# Recognition of a Bathycoccaceae profilin by an antibody Fv

Target, profilin from Bathycoccaceae: MSGWDAMIESLSVIAVPDGDAAALSACCIADHAGNVWGQSAQFPGFNADEARALMALFADPIERASEGITIGGSRYVFLNGGDDYGVVRGKRGAQHGVVIKKTKTAFVIGIHGDNLETRQVSAHVEQFGDYLASQGM

Starting Fv, with heavy (HC) and light (LC) chains each numbered sequentially: VH: QVQLVQSGAEVKKPGSSVKVSCEASGVTSKKRYYSWVRQAPGQGLEWMGGIDPESGTANYAQKFQGRVTITADGLTSTVYMELSRLRSEDTAVYFCARSLANGPRFAFIFAIWGQGTMVTVSA VL: DIQMTQSPSSLSASVGDRVTITCRASQSVFMFLNWYQQKPGKAPSLLIFSGFNRRSGVPSRFSGSGSGTDFTLTISSLQPEDFATYYCQQNEDYEGTFGQGTKVEIK

Co-folded model of the target and the binder:
Amino acid sequence: MSGWDAMIESLSVIAVPDGDAAALSACCIADHAGNVWGQSAQFPGFNADEARALMALFADPIERASEGITIGGSRYVFLNGGDDYGVVRGKRGAQHGVVIKKTKTAFVIGIHGDNLETRQVSAHVEQFGDYLASQGM
Amino acid sequence: QVQLVQSGAEVKKPGSSVKVSCEASGVTSKKRYYSWVRQAPGQGLEWMGGIDPESGTANYAQKFQGRVTITADGLTSTVYMELSRLRSEDTAVYFCARSLANGPRFAFIFAIWGQGTMVTVSA
Amino acid sequence: DIQMTQSPSSLSASVGDRVTITCRASQSVFMFLNWYQQKPGKAPSLLIFSGFNRRSGVPSRFSGSGSGTDFTLTISSLQPEDFATYYCQQNEDYEGTFGQGTKVEIK
């Protein structure tokens, strides 16, 4: 087991109130060029074109919001975010969402279904990003 | 809100057995792993074993292999731990605990604990 | 078998102090390290799981850091309710081994 595999295992599960837990549908940690460092088994993929589009969205969300967020070929409607807090959030229909935290070197990507609210996923994904930042990433 | 309620304190003679129960209430539909952890007076925490109640599969710490049996009753949402051939060194508080999540490693993150059951072994 | 060694075994501190407790594993446990708080006569309570994840409802003054073999629990400003014994516990190898505990006492 690699250290990234252990990180992905930990990222995939969110503690929710009353000692319960819920799972992300998929998750990934990658660099800003689209090279995947680790991913869950169900993660749909991430590539250089998607990474470039995502970097552009972080830099200018007002200009780019109408393009949405594309991860693994799936498109999400942009909700909010940008470089100010280093996070972007998107939705795909009523039941699916995505949260991406950008650190100095990485994207931390969490995809969820109707078992989680985007704000719960955001808190979790951002905490992982903050941890990576504390390690110089 | 899930709660774990354990059976009452026990006083036992050496060589006998004890069976402690742990009843889960407020349980969601999600399946979880249940563990038994003991603590001798003034000492630290020691994992004894656990069970997946859905499959009935139990695992035991090597130290307790052959003396401990962990079982589950899905109808009553109760997990049991039986420790045999008791010695004075087995005097401890016995806790049951419910895992945070399903999964090989998450089964060993102990999110919810019972109140503990004191077992005293004396001649 | 993976052994977990905590230090110090006990410490005395005042309300408002920054407290640091360390935990060392005999071999890498990656991120699979958890922290529990136990008050006298009570069951343990999960504070932090998988190295740094605070359980819902745990105050932000508690933080965890580290990976591999060396882990730290920090209490940034000790409160009266934080005087307790703290245990680290690894969950890498399906046995859930605990450290010996660190007692935090009032000075």
């Amino acid at each position: 087991m690699s250290g990234w595999d252990a990180m992905i295992e930990s990222l995939s599960v969110i503690a929710v109130p009353d000692g319960d837990a819920a799972a992300l549908s998929a998750c990934c940690i990658a660099d800003h060029a689209g090279n995947v460092w680790g991913q869950s088994a169900q993660f749909p993929g991430f590539n250089a074109d998607e990474a470039r589009a995502l970097m552009a969205l972080f830099a200018d969300p007002i200009e780019r919001a109408s393009e949405g967020i594309t991860i693994g070929g799936s498109r999400y409607v942009f909700l909010n975010g940008g470089d100010d807090y280093g996070v972007v959030r998107g939705k795909r229909g009523a039941q699916h969402g995505v949260v991406i935290k950008k650190t100095k070197t990485a994207f931390v990507i969490g995809i969820h279904g109707d078992n989680l609210e985007t704000r719960q996923v955001s808190a979790h994904v951002e905490q992982f990003g903050d941890y990576l930042a504390s390690q110089g990433m | 809100q899930v709660q774990l309620v354990q059976s009452g304190a026990e006083v036992k003679k050496p060589g006998s057995s004890v069976k402690v129960s742990c009843e889960a209430s407020g349980v969601t539909s999600k399946k979880r792993y249940y563990s038994w952890v003991r603590q001798a007076p003034g000492q630290g925490l020691e994992w004894m074993g656990g069970i997946d109640p859905e499959s009935g599969t139990a695992n035991y710490a090597q130290k307790f292999q052959g003396r401990v049996t962990i079982t589950a009753d899905g109808l009553t949402s109760t997990v049991y731990m039986e420790l045999s051939r008791l010695r004075s060194e087995d005097t401890a508080v016995y806790f049951c605990a419910r895992s945070l999540a399903n999964g090989p490693r998450f089964a060993f993150i102990f999110a919810i604990w019972g109140q503990g059951t004191m077992v005293t072994v004396s001649a | 078998d993976i052994q977990m060694t905590q230090s110090p075994s006990s410490l005395s501190a005042s309300v408002g102090d920054r407290v640091t407790i360390t935990c060392r594993a005999s071999q890498s446990v990656f991120m699979f390290l958890n922290w529990y708080q136990q008050k006298p006569g009570k069951a343990p309570s999960l504070l932090i799981f998988s190295g740094f994840n605070r359980r819902s409802g745990v105050p932000s003054r508690f933080s965890g850091s580290g990976s591999g073999t060396d882990f730290t629990l920090t209490i940034s400003s000790l409160q009266p309710e934080d005087f307790a014994t703290y245990y680290c516990q690894q969950n890498e190898d399906y046995e859930g081994t605990f450290g010996q505990g660190t007692k935090v006492e009032i000075k």

All structures and binding effects were computational predictions, and none was measured experimentally.

## Trial 1. LC p.Asn53Gln

When LC p.Asn53Gln was made, predicted recognition of the target improved over the starting design. In CDR-L2, LC Asn53 had rested against target Phe128 in the C-terminal helix. Glutamine kept that contact and added a hydrogen bond to the backbone of target Ser10 in the N-terminal helix. Its extra methylene probably gave the amide the reach to link the helices. This variant became the current lead.

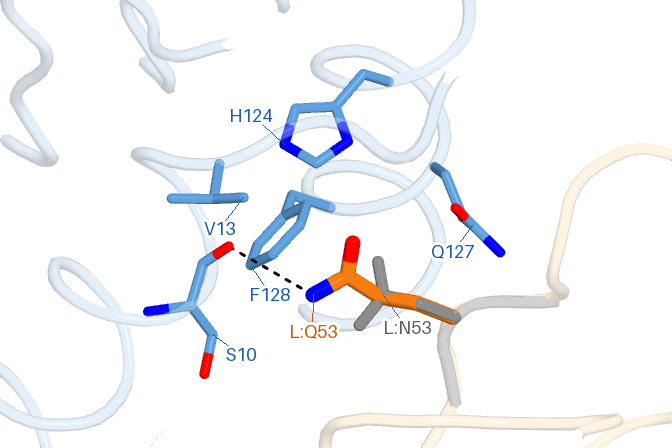
LC p.Asn53Gln near target Ser10, His124 and Phe128, with the old side chain in gray, the new one in orange and target residues in blue. Here and below, any dashes link polar atoms that lie close in one sampled model; the text counts only contacts that most of the models share.

## Trial 2. HC p.Ala101Ser and LC p.Phe32Trp

The combined effect of HC p.Ala101Ser and LC p.Phe32Trp left predicted target engagement comparable to that of the current lead. In CDR-H3, HC Ser101 only grazed target Val13 and Ala21, as alanine had. In CDR-L1, the larger ring of LC Trp32 retained target Ala6 and Glu9 but exchanged Met1 for Ser10. New contacts elsewhere, from HC Ala111 to target Gly19 and LC Gln53 to target Ser10, brought no net advantage. Neither change was kept.

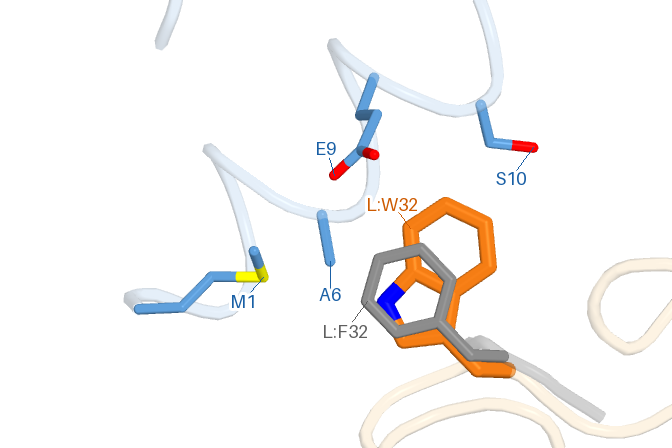
LC p.Phe32Trp beside target Met1, Ala6, Glu9 and Ser10.

## Trial 3. HC p.Leu100Met and HC p.Arg105Leu

With HC p.Leu100Met and HC p.Arg105Leu in place, the binder was expected to bind far worse than the current lead. Within CDR-H3, HC Leu100 had lain against target Ala21, while HC Arg105 had touched target Met1 and formed a salt bridge with Glu9. The variant could not be placed reliably on the target, so its contacts were unknown. Loss of the charge pair was a likely cause, although the changes could not be judged separately. Both were discarded.

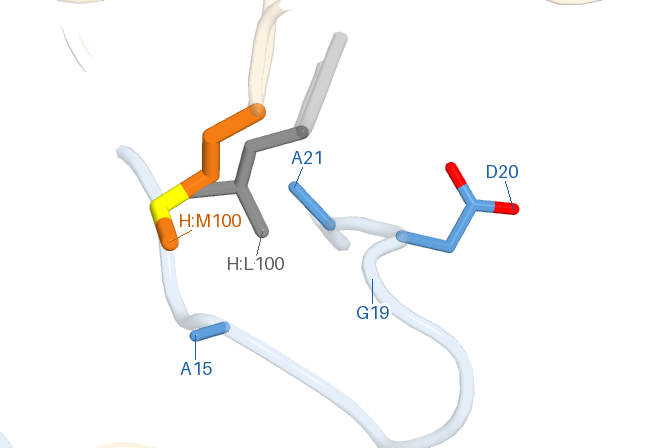
HC p.Leu100Met, shown with target Ala15, Gly19, Asp20 and Ala21.

## Trial 4. HC p.Arg105Ser

The HC p.Arg105Ser variant was predicted to engage the target far less strongly than the current lead did. Again, no dependable binding arrangement emerged. Replacing this arginine was thus enough to unsettle the modelled complex, presumably because serine, like leucine, offered no positive charge to target Glu9. Arginine was retained.

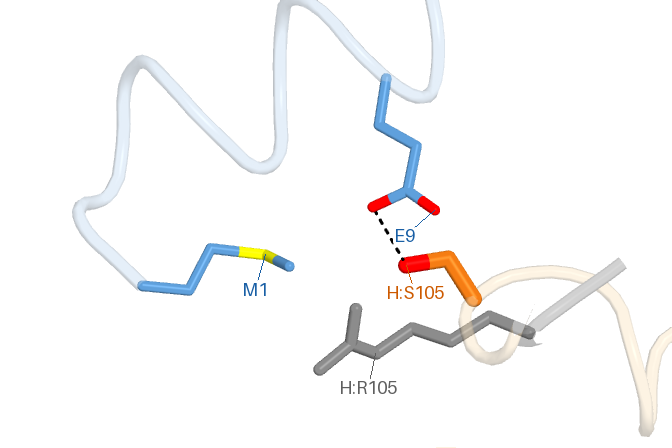
HC p.Arg105Ser, shown with target Met1 and Glu9.

## Trial 5. LC p.Asp93Ser

After LC p.Asp93Ser, the computed affinity was about the same as that of the current lead. Neither side chain at this CDR-L3 position made lasting contact with the target, which probably explained why removing a negative charge mattered so little. The change was not kept.

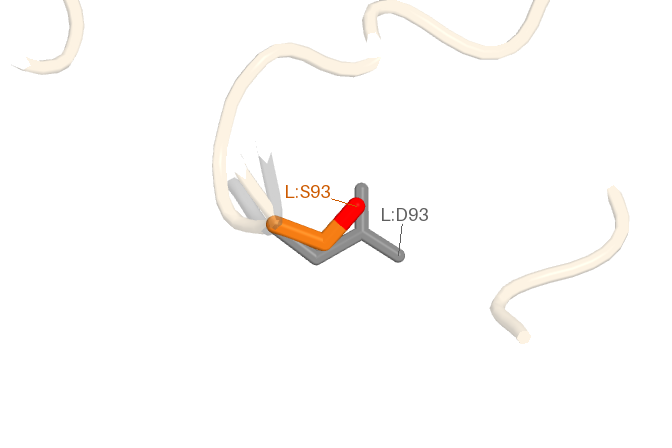
LC p.Asp93Ser, with no target residue close enough to be drawn.

## Trial 6. HC p.Gly103Arg and LC p.Arg55Met

When HC p.Gly103Arg and LC p.Arg55Met were made, predicted recognition improved over the current lead. In CDR-H3, HC Gly103 had made no persistent contact, whereas arginine hydrogen-bonded to target Ser12 and lay against Val13. In CDR-L2, LC Arg55 had only brushed target Gly19, whereas methionine settled onto it. Glycine leaves its backbone exposed, and a flexible, uncharged side chain may have covered that surface more readily. HC Leu100 also gained contact with target Asp20. The trial did not apportion the credit, and both changes entered the current lead.

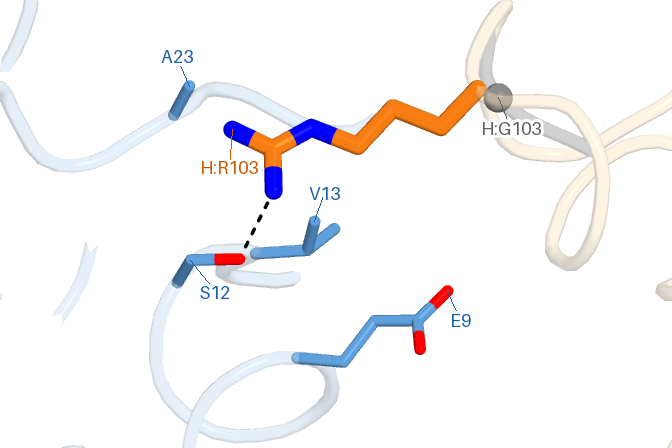
HC p.Gly103Arg near target Glu9, Ser12, Val13 and Ala23.

## Trial 7. HC p.Ala101Val and LC p.Phe30Arg

Together, HC p.Ala101Val and LC p.Phe30Arg had little effect on predicted engagement relative to the current lead. HC Ala101 had skimmed target Ala21, while the bulkier valine packed against Val13. In CDR-L1, LC Phe30 had covered target Met1, Gly3 and Ala6, but arginine retained only Ala6, and LC Phe32 also lost target Met1. A hydrophobic gain at one site may have offset a loss at the other. Neither change was carried forward.

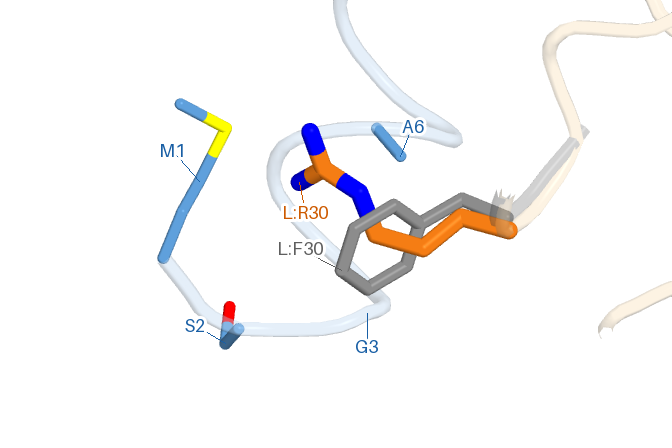
LC p.Phe30Arg beside target Met1, Ser2, Gly3 and Ala6.

## Trial 8. HC p.Arg105Ser

With HC p.Arg105Ser in place, now alongside the changes from trial 6, the binder was expected to bind worse than the current lead. Serine hydrogen-bonded to target Glu9, but the arginine's salt bridge and its packing against target Met1 and Glu9 were gone. HC Leu100 also lost target Asp20, and LC Phe32 lost target Glu9. A neutral hydroxyl appeared to be an incomplete substitute for a long, charged side chain, and the change was rejected.

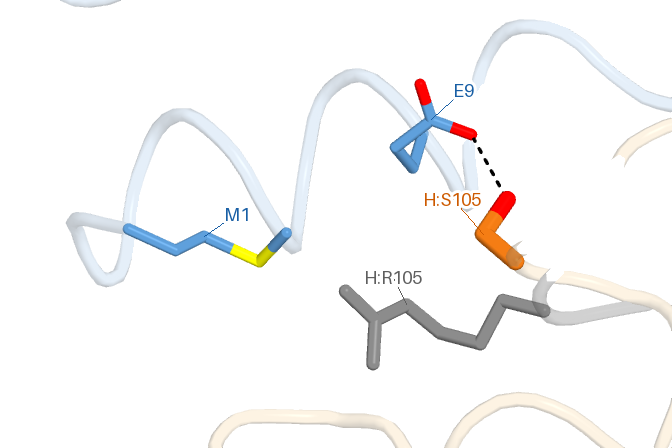
HC p.Arg105Ser in relation to target Met1 and Glu9.

## Trial 9. LC p.Phe30Ile

The LC p.Phe30Ile variant was predicted to engage the target about as strongly as the current lead did. The smaller, branched side chain lost target Gly3 and only skirted Met1 and Ala6. LC Met31 shifted from target Tyr131 to Ser10, while HC Leu100 lost target Asp20 and LC Phe32 lost target Glu9. These losses did not explain the level outcome, although trial 7 had also suggested that the ring was replaceable. Phenylalanine stayed.

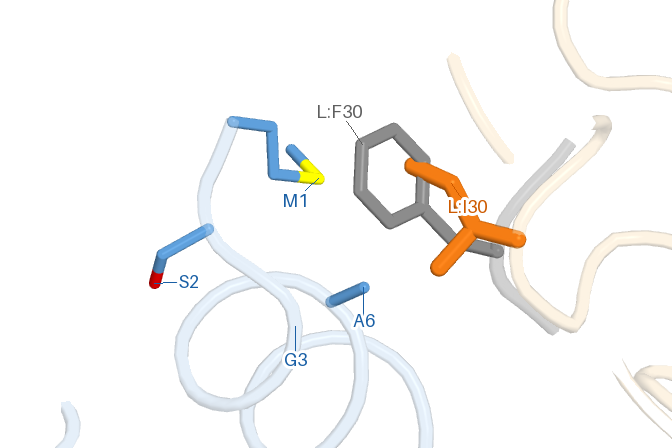
LC p.Phe30Ile beside target Met1, Ser2, Gly3 and Ala6.

## Trial 10. LC p.Met31Lys and LC p.Ser50Ala

After LC p.Met31Lys and LC p.Ser50Ala, the computed affinity was far lower than that of the current lead. In CDR-L1, LC Met31 had packed between target Met7 and Tyr131. Lysine kept Tyr131 and hydrogen-bonded to it, but lost Met7. In CDR-L2, LC Ala50 touched target Ser10 as lightly as serine had. Elsewhere, HC Leu100, LC Phe30 and LC Phe32 lost target Asp20, Ala6 and Glu9, respectively. Placing a charge in a hydrophobic patch may have been costly, as may removing a hydroxyl that had bonded to target Ser10 in the starting design. Neither change was tested alone or kept.

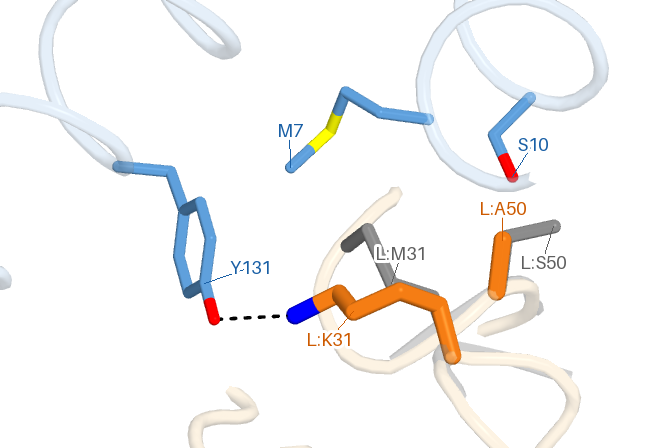
LC p.Met31Lys and LC p.Ser50Ala near target Met7, Ser10 and Tyr131.

## Trial 11. LC p.Met55Arg

When LC p.Met55Arg restored the original residue, predicted recognition deteriorated relative to the current lead. Close packing on target Gly19 dwindled to a glancing touch. HC Leu100 came away from target Asp20 and Ala21, and LC Phe52 lost its backbone hydrogen bond to target Gln127. This reversal showed that methionine contributed in its own right, perhaps by helping to seat the surrounding interface. Methionine was retained.

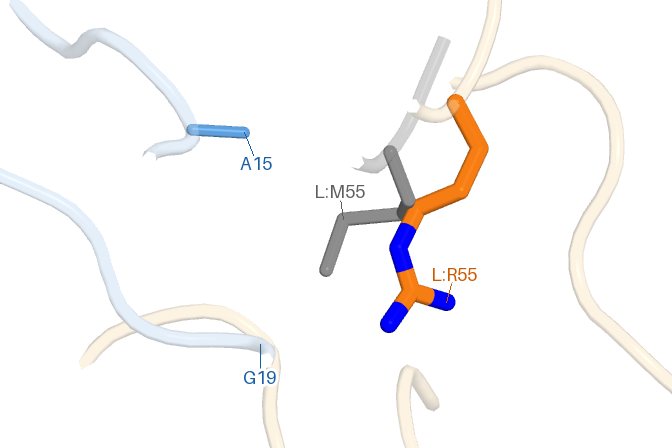
LC p.Met55Arg beside target Ala15 and Gly19.

## Trial 12. HC p.Ala111Gly and LC p.Met31Ile

The joint effect of HC p.Ala111Gly and LC p.Met31Ile was to raise predicted engagement above that of the current lead. In CDR-H3, HC Gly111 remained marginally in touch with target Gly19, like alanine before it. LC Ile31 packed against target Ala6, where methionine had met Met7 and Tyr131. A new hydrogen bond joined the backbones of HC Leu100 and target Ala21. Glycine may have let the loop adjust, or isoleucine may have fitted the helix better, but their contributions were not separated. Both entered the current lead.

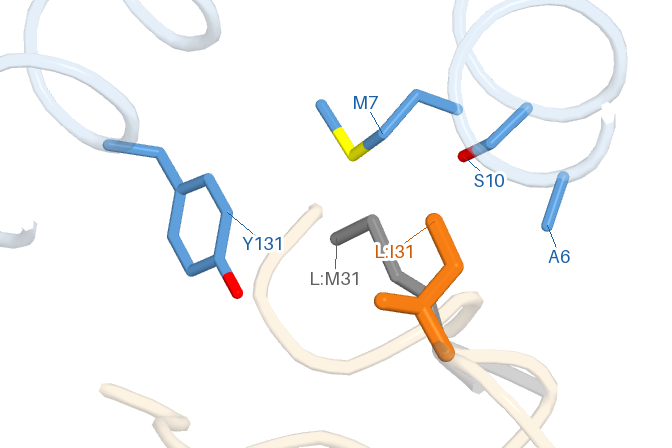
LC p.Met31Ile among target Ala6, Met7, Ser10 and Tyr131.

## Trial 13. HC p.Arg105Ser

With HC p.Arg105Ser introduced into this updated background, the binder was expected to bind worse than the current lead. Serine touched and hydrogen-bonded to target Glu9, and the nearby HC Arg103 took over the salt bridge. Even so, the predicted loss was not made good, which suggested that the placement of the positive charge mattered as well as its presence. HC Arg105 stayed.

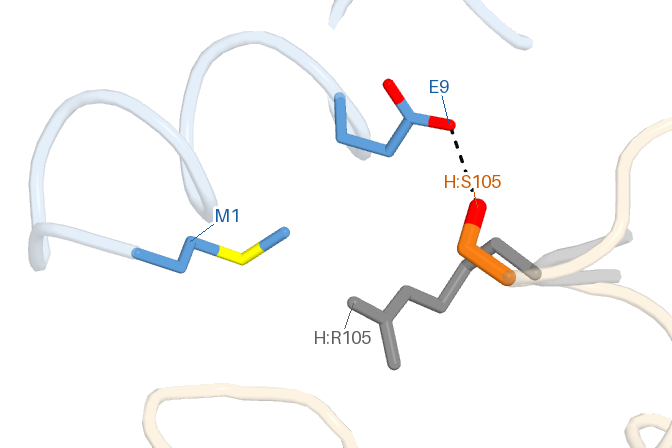
HC p.Arg105Ser, drawn with target Met1 and Glu9.

## Trial 14. LC p.Phe49Tyr and LC p.Phe52Trp

The variant carrying LC p.Phe49Tyr and LC p.Phe52Trp was predicted to engage the target far less strongly than the current lead did. In the framework, LC Tyr49 kept the phenylalanine's contact with target Ala15. In CDR-L2, LC Trp52 still lay on target Gln127, Phe128 and Tyr131, but lost the backbone hydrogen bond to Gln127.

Although LC Met55 gained target Ala15, the backbone bond between HC Leu100 and target Ala21 disappeared, as did the salt bridge from HC Arg105 to target Glu9 and the contact of LC Phe30 with target Met1. Added bulk at either position may have displaced the binder. Both changes were discarded.

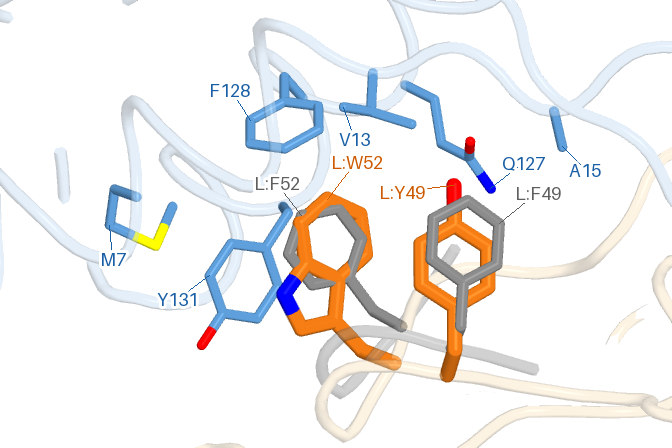
LC p.Phe49Tyr and LC p.Phe52Trp near target Val13, Ala15, Gln127, Phe128 and Tyr131.

## Trial 15. HC p.Ala101Ser

After HC p.Ala101Ser, the computed affinity was higher than that of the current lead. Alanine had grazed target Val13, whereas serine made no sustained contact. LC Phe49 gained packing on target Val13, while HC Arg103 lost its hydrogen bond to target Ser12. These contacts offered no clear explanation, though an effect on loop shape was possible. The same change had brought no net gain in trial 2, where it accompanied LC p.Phe32Trp in an earlier background. This time it entered the current lead.

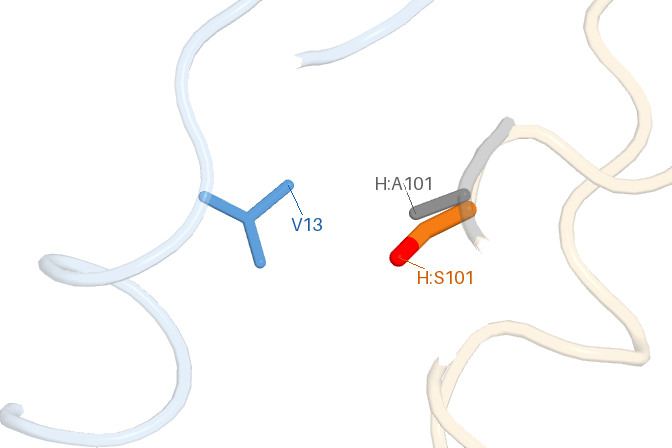
HC p.Ala101Ser near target Val13.

## Trial 16. LC p.Phe52Gln

When LC p.Phe52Gln was made, predicted recognition deteriorated relative to the current lead. Glutamine preserved the backbone hydrogen bond to target Gln127, added a side-chain bond to it, and still touched Tyr131. However, packing on target Gln127 and Phe128 was lost, and LC Gln53 also came away from target Phe128. The extra polar bond apparently could not replace an aromatic ring on this part of the helix. Phenylalanine was retained.

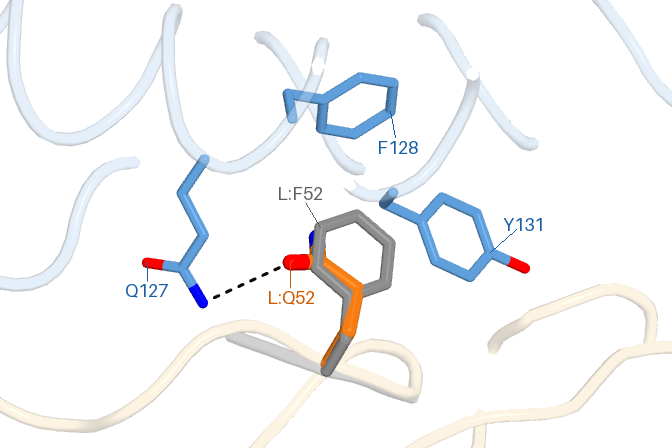
LC p.Phe52Gln beside target Gln127, Phe128 and Tyr131.

## The resulting design

The best design overall was the lead from trial 15. It carried HC p.Ala101Ser, p.Gly103Arg and p.Ala111Gly, together with LC p.Met31Ile, p.Asn53Gln and p.Arg55Met. It was predicted to bind far better than the starting design, and its interface was modelled with confidence.

Final sequence: VH: QVQLVQSGAEVKKPGSSVKVSCEASGVTSKKRYYSWVRQAPGQGLEWMGGIDPESGTANYAQKFQGRVTITADGLTSTVYMELSRLRSEDTAVYFCARSLSNRPRFAFIFGIWGQGTMVTVSA VL: DIQMTQSPSSLSASVGDRVTITCRASQSVFIFLNWYQQKPGKAPSLLIFSGFQRMSGVPSRFSGSGSGTDFTLTISSLQPEDFATYYCQQNEDYEGTFGQGTKVEIK

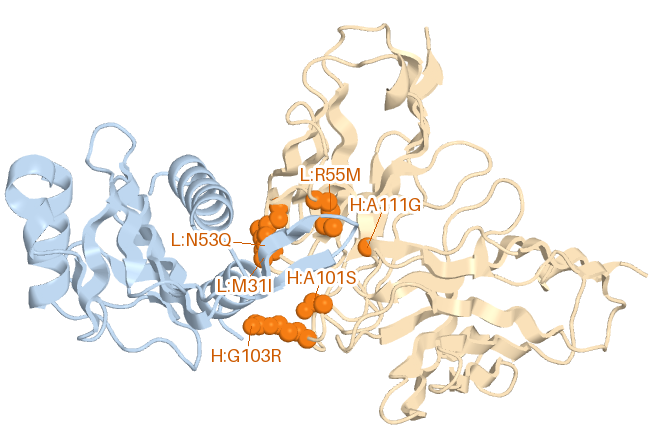
The whole final complex, with the target in pale blue, the binder in pale orange and side chains that differ from the start as orange spheres.

## What the predictions favored

At the target's N-terminal helix, the predictions favored arginine at HC 105, paired with target Glu9. It was flanked by aromatic residues, with HC Phe106 on target Glu9 and Val13, and LC Phe32 on target Met1, Ala6 and Glu9. LC 30 appeared more tolerant.

At the C-terminal helix, they favored phenylalanine at LC 52, covering target Gln127, Phe128 and Tyr131 while its backbone bonded to Gln127. Glutamine at LC 53 linked the helices, bonding to target Ser10 and, in the final model, His124. LC 31 was hydrophobic in every lead, and its isoleucine ultimately rested on target Tyr131.

Along the target's strands and intervening loop, they favored methionine over arginine at LC 55, against target Gly19. The final design also placed LC Phe49 on target Val13 and Ala15, and HC Leu100 backbone to backbone with target Ala21. HC Lys30 and HC Arg32 formed salt bridges with target Asp20, though neither was varied. Serine was preferred to alanine at HC 101, for reasons that remained unclear.

The predictions argued against removing the charge at HC 105 or trading the ring at LC 52 for glutamine. They also disfavored LC Lys31 with LC Ala50, and LC Tyr49 with LC Trp52, each tested only as a pair. A new hydrogen bond was no assurance of better predicted binding when it came at the expense of a salt bridge or hydrophobic packing.